Substitutions in a minibinder against a Chitinophaga monooxygenase

The target is an antibiotic biosynthesis monooxygenase from Chitinophaga.

Target sequence: MNVEKFVIAKLYIRPEATTEFRSALDTLAALTRKEPGCIAYTWYPEPGEAGAFTLIEHYRDQAGLKYHFAQPYLVDFVKKMEGWKTKDLKVYFLSASPDALQEDK

Starting binder sequence: MKVRRLLVYSDGSLRELTEEEAKKFKPKRVKSDDDIVDAYESTLNGGIYLAIHLEIDGYIYVIVFKLRKRKR

Predicted complex (target, then binder):
């Protein structure tokens, strides 16, 4: 069964590094959106919390998710995160179960 | 506590939802990483949705994903 995959992540960045981080994240997002398995890749700064960012990602299936996590540009971004972060990111992986569709008529 | 209520379209665009709008999607609480959440077809909202309630670091996220229609 192919199930769609979602990633929700919170990233915590030193305030003085946020300009460099945003530039790198924009590049990562543009590359990720070109992946055949990527449906959507969106990020935003958390209102009222300097240095906090939220990522919302959507992939067609497990293969699309695995492809994304194997890309050299993501591996490079993760390495750069070691110098930018103030604490470890929080990440959640979710799956949609299309075989269990419910109707709300 | 801070609450973010978002509708995520299949093109990646976002729209903030009001509390009343978000309740209509009946979001399911995500209890652990790698949870599986049931998608549902909504006649009222027009389409197939996945709706979750997730707490991260003192924030509550109510996120509604609008999915593409699939043939049965």
């Amino acid at each position: 069964m192919n199930v769609e995959k979602f990633v929700i992540a919170k990233l915590y960045i030193r305030p003085e590094a946020t300009t460099e981080f945003r530039s790198a994240l924009d590049t990562l997002a543009a590359l990720t959106r070109k992946e055949p398995g990527c449906i959507a890749y969106t990020w935003y700064p958390e209102p009222g919390e300097a240095g906090a960012f939220t990522l919302i990602e959507h992939y067609r299936d497990q293969a699309g998710l695995k492809y994304h996590f194997a890309q050299p540009y993501l591996v490079d971004f993760v390495k750069k995160m070691e110098g930018w972060k103030t604490k470890d990111l929080k990440v959640y992986f979710l799956s949609a179960s299309p075989d269990a569709l419910q109707e709300d008529k | 506590m801070k609450v973010r209520r978002l509708l995520v379209y299949s093109d990646g665009s976002l729209r903030e939802l009001t509390e009343e709008e978000a309740k209509k999607f009946k979001p399911k609480r995500v209890k652990s990483d790698d949870d599986i959440v049931d998608a549902y077809e909504s006649t009222l909202n027009g389409g197939i949705y996945l709706a979750i309630h997730l707490e991260i670091d003192g924030y509550i996220y109510v996120i509604v994903f609008k999915l593409r229609k699939r043939k049965r």

All structures and outcomes described here are computed predictions, and none has been confirmed by experiment.

What does R72Y, at the binder's C-terminus, do?

Result: The modelled interaction gets stronger, and this variant becomes the working design. Neither arginine nor tyrosine keeps a steady hold on the target, so local contacts do not explain the gain. Elsewhere, binder D38 leaves target A100 and Q102 and joins A39 and Y40 in contacting target L101.

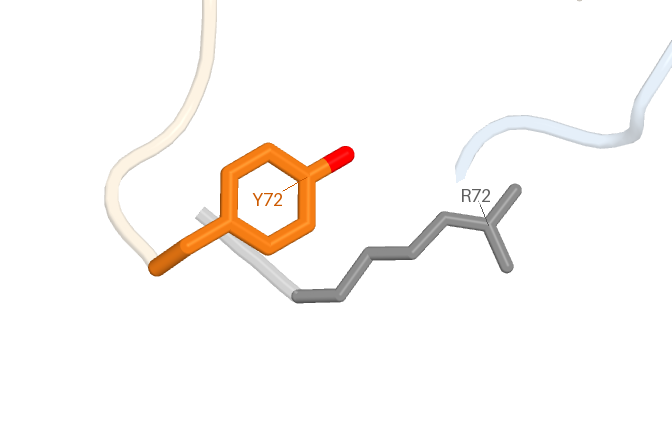
R72Y with the old binder overlaid on the new pose, the old side chain gray and the new one orange; target residues, blue in the close-ups, are too distant to appear here. Each close-up shows one of several predicted models, with close polar atoms joined by dashes; the text counts only contacts that most of the models share.

What happens with D38E in the binder's third strand and G46D in its fifth?

Result: Computed binding goes down sharply. Binder D38 rested against target L101, whereas the longer glutamate finds no lasting partner, and position 46 has none before or after. Binder A39 and Y40 also lose L101, and D35 loses its backbone bond to target S95. The pairing along this stretch seems to loosen, though either substitution could be responsible.

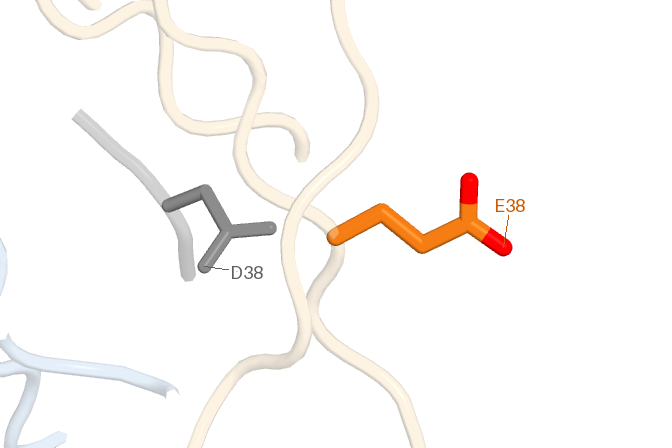
D38E with the old binder overlaid on the new pose and no target residue near enough to draw.

How does the binder fare with A39M in a loop and F65Y in its sixth strand?

Result: It is far less likely to bind, by the model, which cannot place it reliably. Binder A39 had a backbone hydrogen bond to target L101, and F65 lay against target F6 and I56. Methionine adds bulk and tyrosine brings a hydroxyl to a nonpolar patch, but their effects cannot be separated.

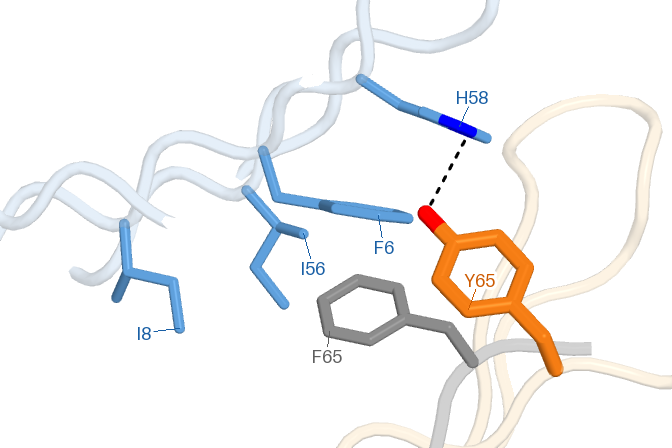
F65Y with target F6, I8, I56 and H58.

What about F65H on its own?

Result: This substitution is expected to hurt badly, and no dependable complex emerges. Histidine is smaller and more polar than phenylalanine, so it probably makes a poor cover for the hydrophobic side chains of target F6 and I56.

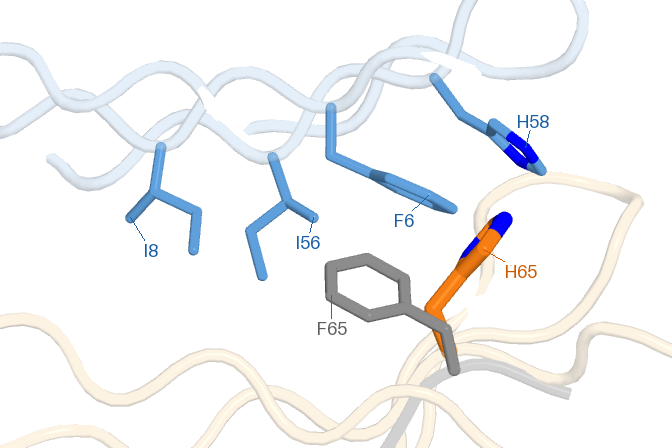
F65H, laid onto the earlier design's pose, with target F6, I8, I56 and H58.

What comes of E41F in the binder's fourth strand together with E55I in its fifth?

Result: The variant is predicted to bind much more weakly, and its position on the target is uncertain. Binder E41 made backbone hydrogen bonds with target L101 and E103, while E55 only grazed target Y92. Both changes trade a charge for a hydrophobic group where there was little side-chain packing to improve, though which matters more is unknown.

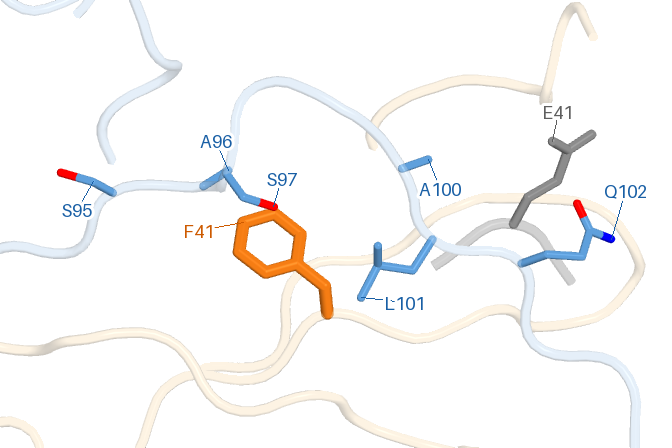
E41F, laid onto the earlier design's pose, with target S95 to S97 and A100 to Q102.

How do R4H in the binder's first strand and Y59K in its sixth affect the design?

Result: The modelled interaction gets much weaker. Binder R4's salt bridge to target E46 becomes a hydrogen bond from histidine, with the contact to target P47 preserved. Binder Y59 lay against target E49, and lysine forms salt bridges with both E46 and E49. Meanwhile binder residues 38 to 40 lose target L101. Attractive new charge pairs, then, do not guarantee a better interface overall.

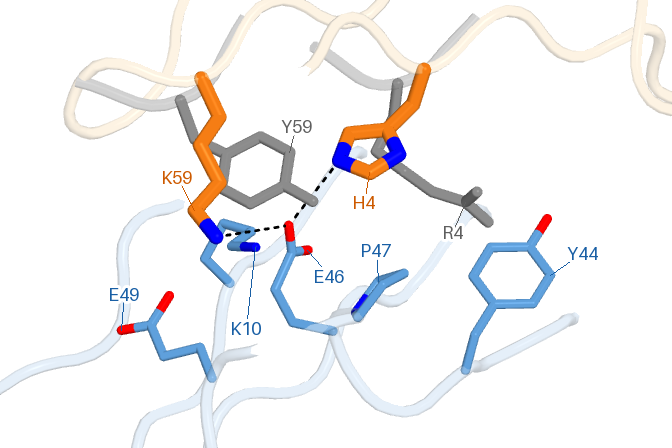
Y59K and R4H with target K10, Y44, E46, P47 and E49.

What follows from K24V in the binder's helix and D35L in its third strand?

Result: Computed binding falls steeply, leaving no trustworthy arrangement of the chains. Binder K24 had no regular target partner, but D35 paired its backbone with target F93 and S95. Leucine might disturb that pairing, or valine, which suits helices poorly, might unsettle the fold.

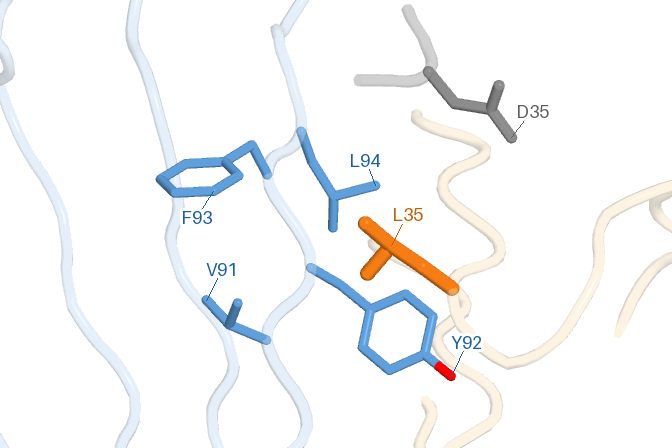
D35L, laid onto the earlier design's pose, with target V91, Y92, F93 and L94.

What is the effect of I36H, also in the binder's third strand?

Result: By the model, the binder is much less likely to bind. Isoleucine sat against target S97, while histidine makes no stable contact and the binder shifts. Neighbouring D35 and V37 lose their backbone bonds to target S95, and binder V30 leaves target L94. New contacts, including a salt bridge from binder D57 to target K10, do not compensate. The branched, strand-favoring isoleucine may help keep the paired strands aligned.

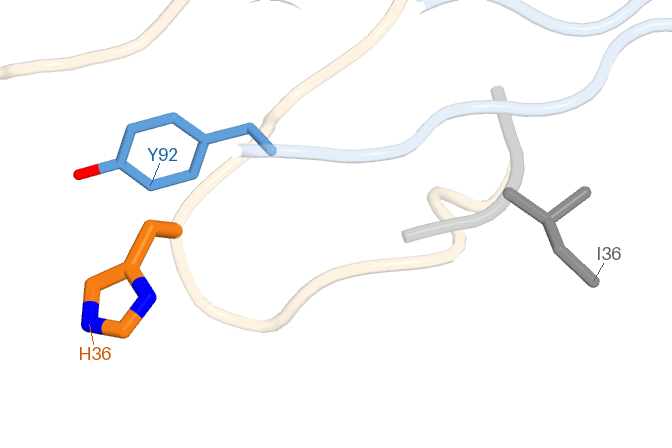
I36H with target Y92, the old binder overlaid on the new pose.

How does the design respond to D33Y in a binder loop and I52T in the fifth strand?

Result: The pair is expected to hurt greatly, and the model settles on no clear placement. Binder D33 only brushed target V91, Y92 and F93, while I52 nestled against target L94. Threonine offers that leucine less nonpolar surface, and tyrosine could crowd the loop; either might explain the loss.

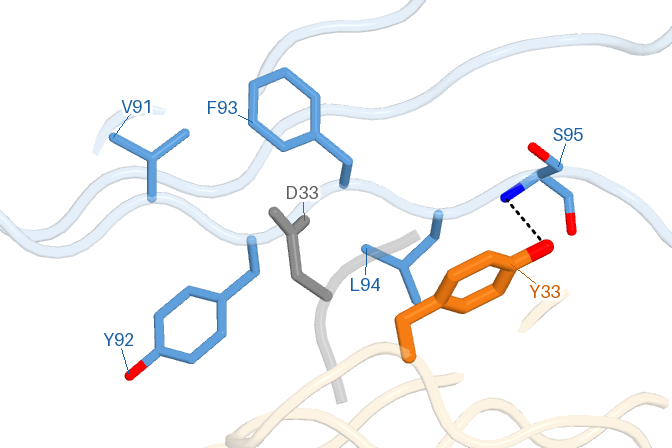
D33Y with target residues V91 to S95.

What do D34N and E41L, in the binder's third and fourth strands, bring?

Result: The variant is predicted to bind more weakly. Binder N34 hydrogen-bonds to the backbone of target F93, which aspartate only skimmed. L41 leans on target L101 but lacks the backbone bonds E41 made to L101 and E103. The binder also moves, breaking the bonds from D35 and V37 to target S95, and this lost pairing plausibly outweighs the gains.

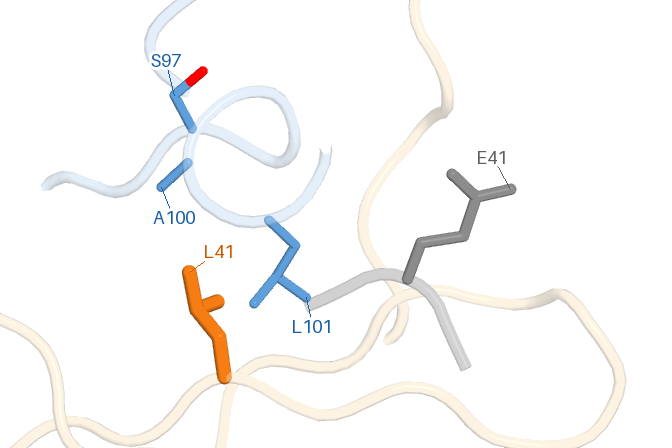
E41L with target S97, A100 and L101, the old binder overlaid on the new pose.

What does Y40L do in the binder's fourth strand?

Result: Computed binding drops a long way. Tyrosine lay against target L101 and E103, and leucine holds on to neither. Binder D38 and A39 lose L101 as well, suggesting that the broad ring helps steady the target's C-terminal tail in a way the shorter side chain cannot.

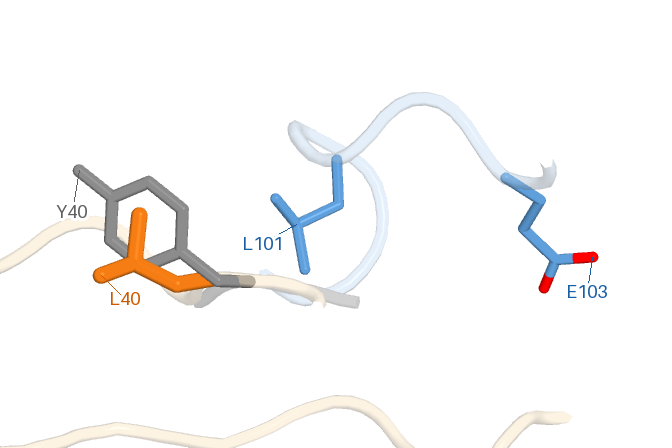
Y40L with target L101 and E103.

What happens when the binder's sixth strand takes I63M and F65W?

Result: The modelled interaction weakens greatly, with no credible docked structure. Binder I63 met target I8, next to where F65 covered target F6 and I56. Both replacements are hydrophobic, so shape is a likelier problem than polarity, with tryptophan bulkier and methionine more flexible. Neither can be blamed individually.

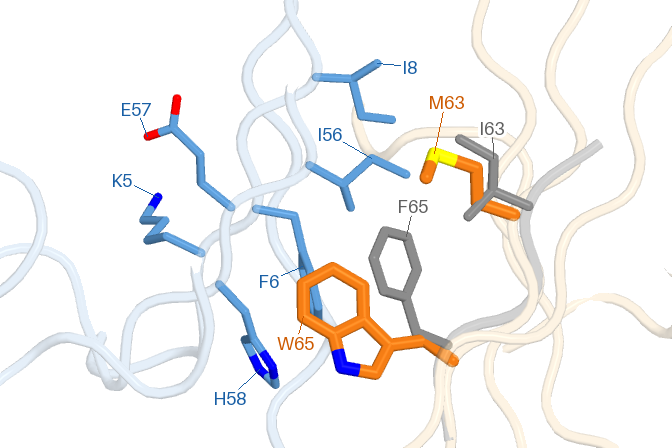
F65W and I63M, laid onto the earlier design's pose, with target residues including F6, I8, I56 and H58.

What about K2R and R4F, near the binder's N-terminus?

Result: This variant is far less likely to bind, by the model, and its placement is unresolved. Binder K2 hydrogen-bonded to the backbone of target G48, and R4 formed a salt bridge with target E46 while resting on P47. Phenylalanine cannot offer that glutamate a polar partner, which may matter, although K2R could also contribute.

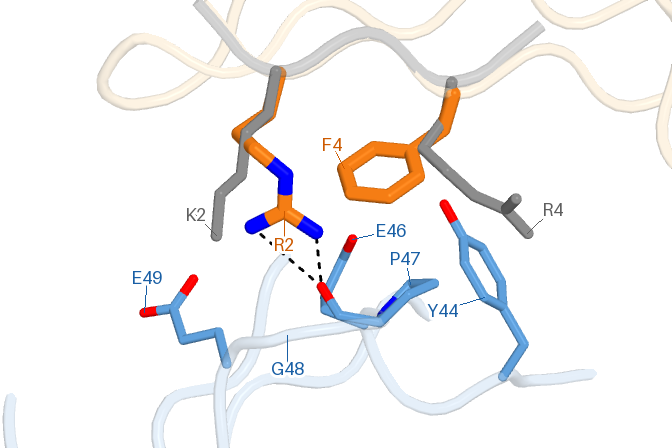
R4F and K2R with target Y44 and E46 to E49.

How do S10W in a binder loop and G12M in the second strand turn out?

Result: Together they are expected to hurt severely, and the chains adopt no convincing arrangement. Binder S10 lightly touched target I39 and A40, and the backbone of G12 hydrogen-bonded to target T42. Large side chains may not fit where these small residues approach the target, or may distort the binder's turn.

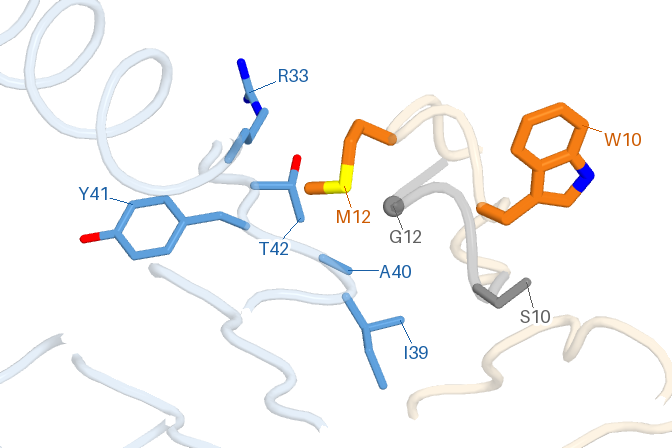
G12M and S10W with target R33 and I39 to T42.

What does R4H do when paired with K28R, in a binder loop?

Result: Computed binding goes up, and this variant becomes the working design, retaining R72Y. In place of arginine's salt bridge, binder H4 hydrogen-bonds to target Y44 and E46 and lies against both, as well as P47. R28 just reaches target L101, where lysine had no steady contact. Binder L14 gains target I56, while V8 loses it.

A compact polar ring appears to suit the site around target Y44, though neither substitution is tested alone. R4H also appeared in the much poorer variant with Y59K, which points to Y59K, or that particular combination, as the earlier problem.

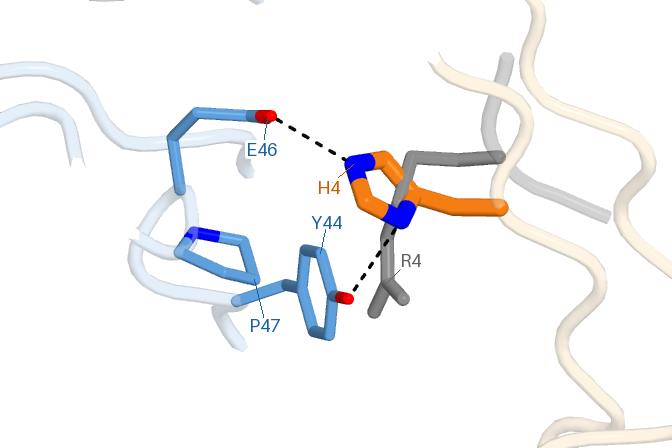
R4H with target Y44, E46 and P47.

What is the outcome of E41L with I63V, in the binder's fourth and sixth strands?

Result: The design is predicted to bind far more weakly and cannot be positioned with confidence. Binder E41 had a backbone bond to target L101, and I63 touched target I8 and I56. The shorter valine may leave a gap in that hydrophobic patch, but the effect of E41L is mixed in.

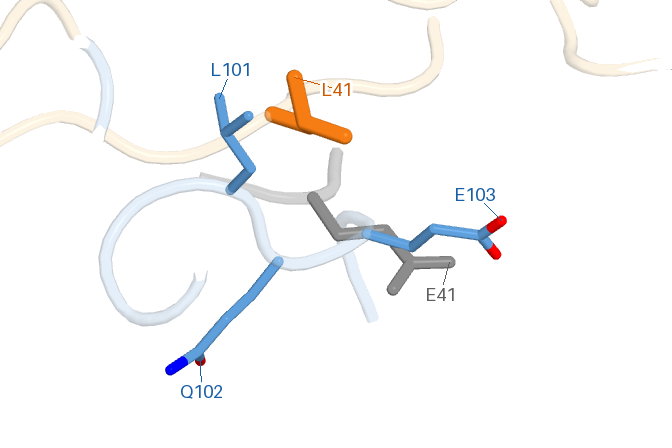
E41L with target L101, Q102 and E103.

What do K31P in a binder loop and V37A in the third strand change?

Result: The modelled interaction becomes much weaker. Position 31 has no lasting target contact either way, and A37 keeps valine's backbone bonds to target S95 and S97, so the local contacts offer no explanation. Elsewhere, binder K2, L14 and D33 lose contacts with target P47, I56 and Y92, respectively. Proline's rigidity or alanine's lower strand preference could be reshaping the binder.

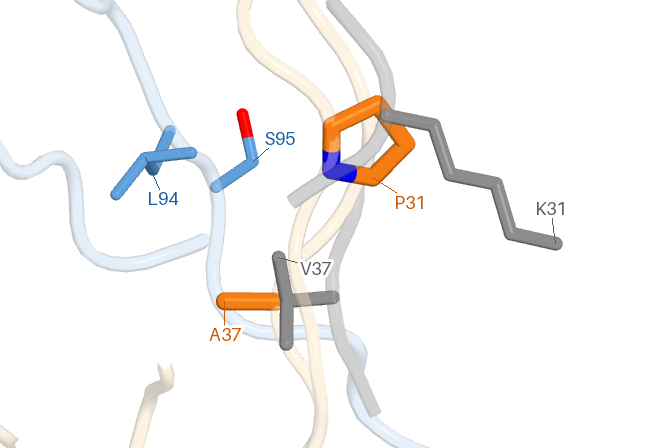
V37A and K31P with target L94 and S95.

What does E41L do alone?

Result: It is expected to hurt substantially. Binder L41 and I48 gain side-chain contact with target L101, but the backbone bond from position 41 to L101 disappears. Leucine has the same backbone groups as glutamate, so its side chain presumably draws the target's tail into a less favorable arrangement. This fits the poor showing of every variant with a hydrophobic residue here.

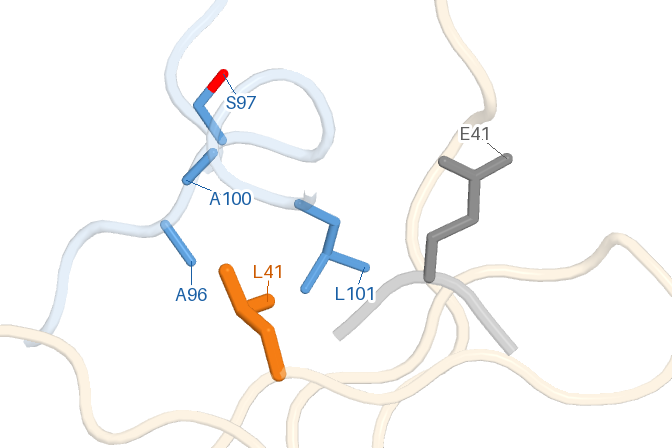
E41L with target A96, S97, A100 and L101, the old binder overlaid on the new pose.

How does V64I, in the binder's sixth strand, compare?

Result: Computed binding is essentially unchanged, and the working design keeps V64. Neither residue engages the target steadily. Side chains alternate sides along a strand, so this one probably faces away from the surface that binder I63 and F65 present.

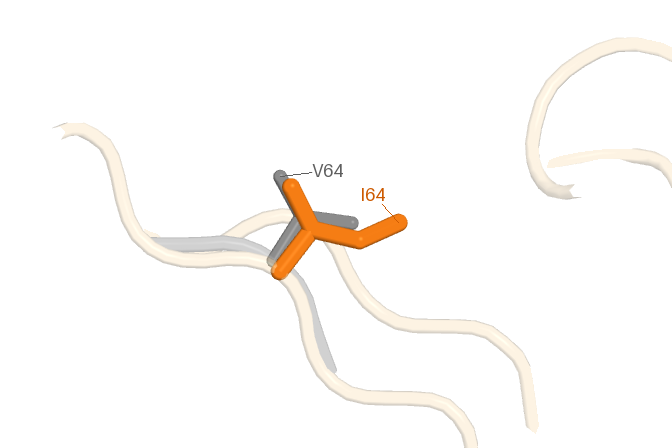
V64I, with no target residue close enough to draw.

The best design overall carries R4H, K28R and R72Y. It is predicted to bind much more tightly than the starting design, and the model is confident about its interface.

Final binder sequence: MKVHRLLVYSDGSLRELTEEEAKKFKPRRVKSDDDIVDAYESTLNGGIYLAIHLEIDGYIYVIVFKLRKRKY

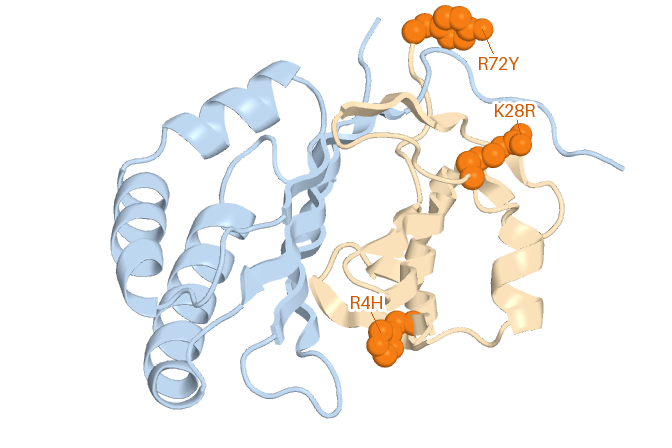
The whole final complex, with the target pale blue, the binder pale orange and the side chains that differ from the start as orange spheres.

What does this target want from a binder?

The predictions favor hydrophobic side chains over the target's sheet. Binder L50, I52, L54, I63 and F65 together cover target F6, I8, I56, Y92, L94 and A96. Phenylalanine is the preferred residue at binder position 65, where histidine alone is very costly and variants containing tyrosine or tryptophan also fare badly.

They also favor backbone pairing from binder D33 to E41 along target F93 to L101, apparently supported by a branched I36, an aromatic Y40 and a glutamate at 41. At the target's polar sites, the best model has binder H4 hydrogen-bonding to Y44 and E46, Y59 to E49 and Y61 to K10, E46 and T54, with binder D57 in a salt bridge to target K90.

The predictions argue against hydrophobic replacements at binder position 41 and, less certainly because the substitutions came in pairs, against lysine at 59 or bulk at 10 and 12. Above all, they disfavor trading the backbone pairing for a new side-chain contact.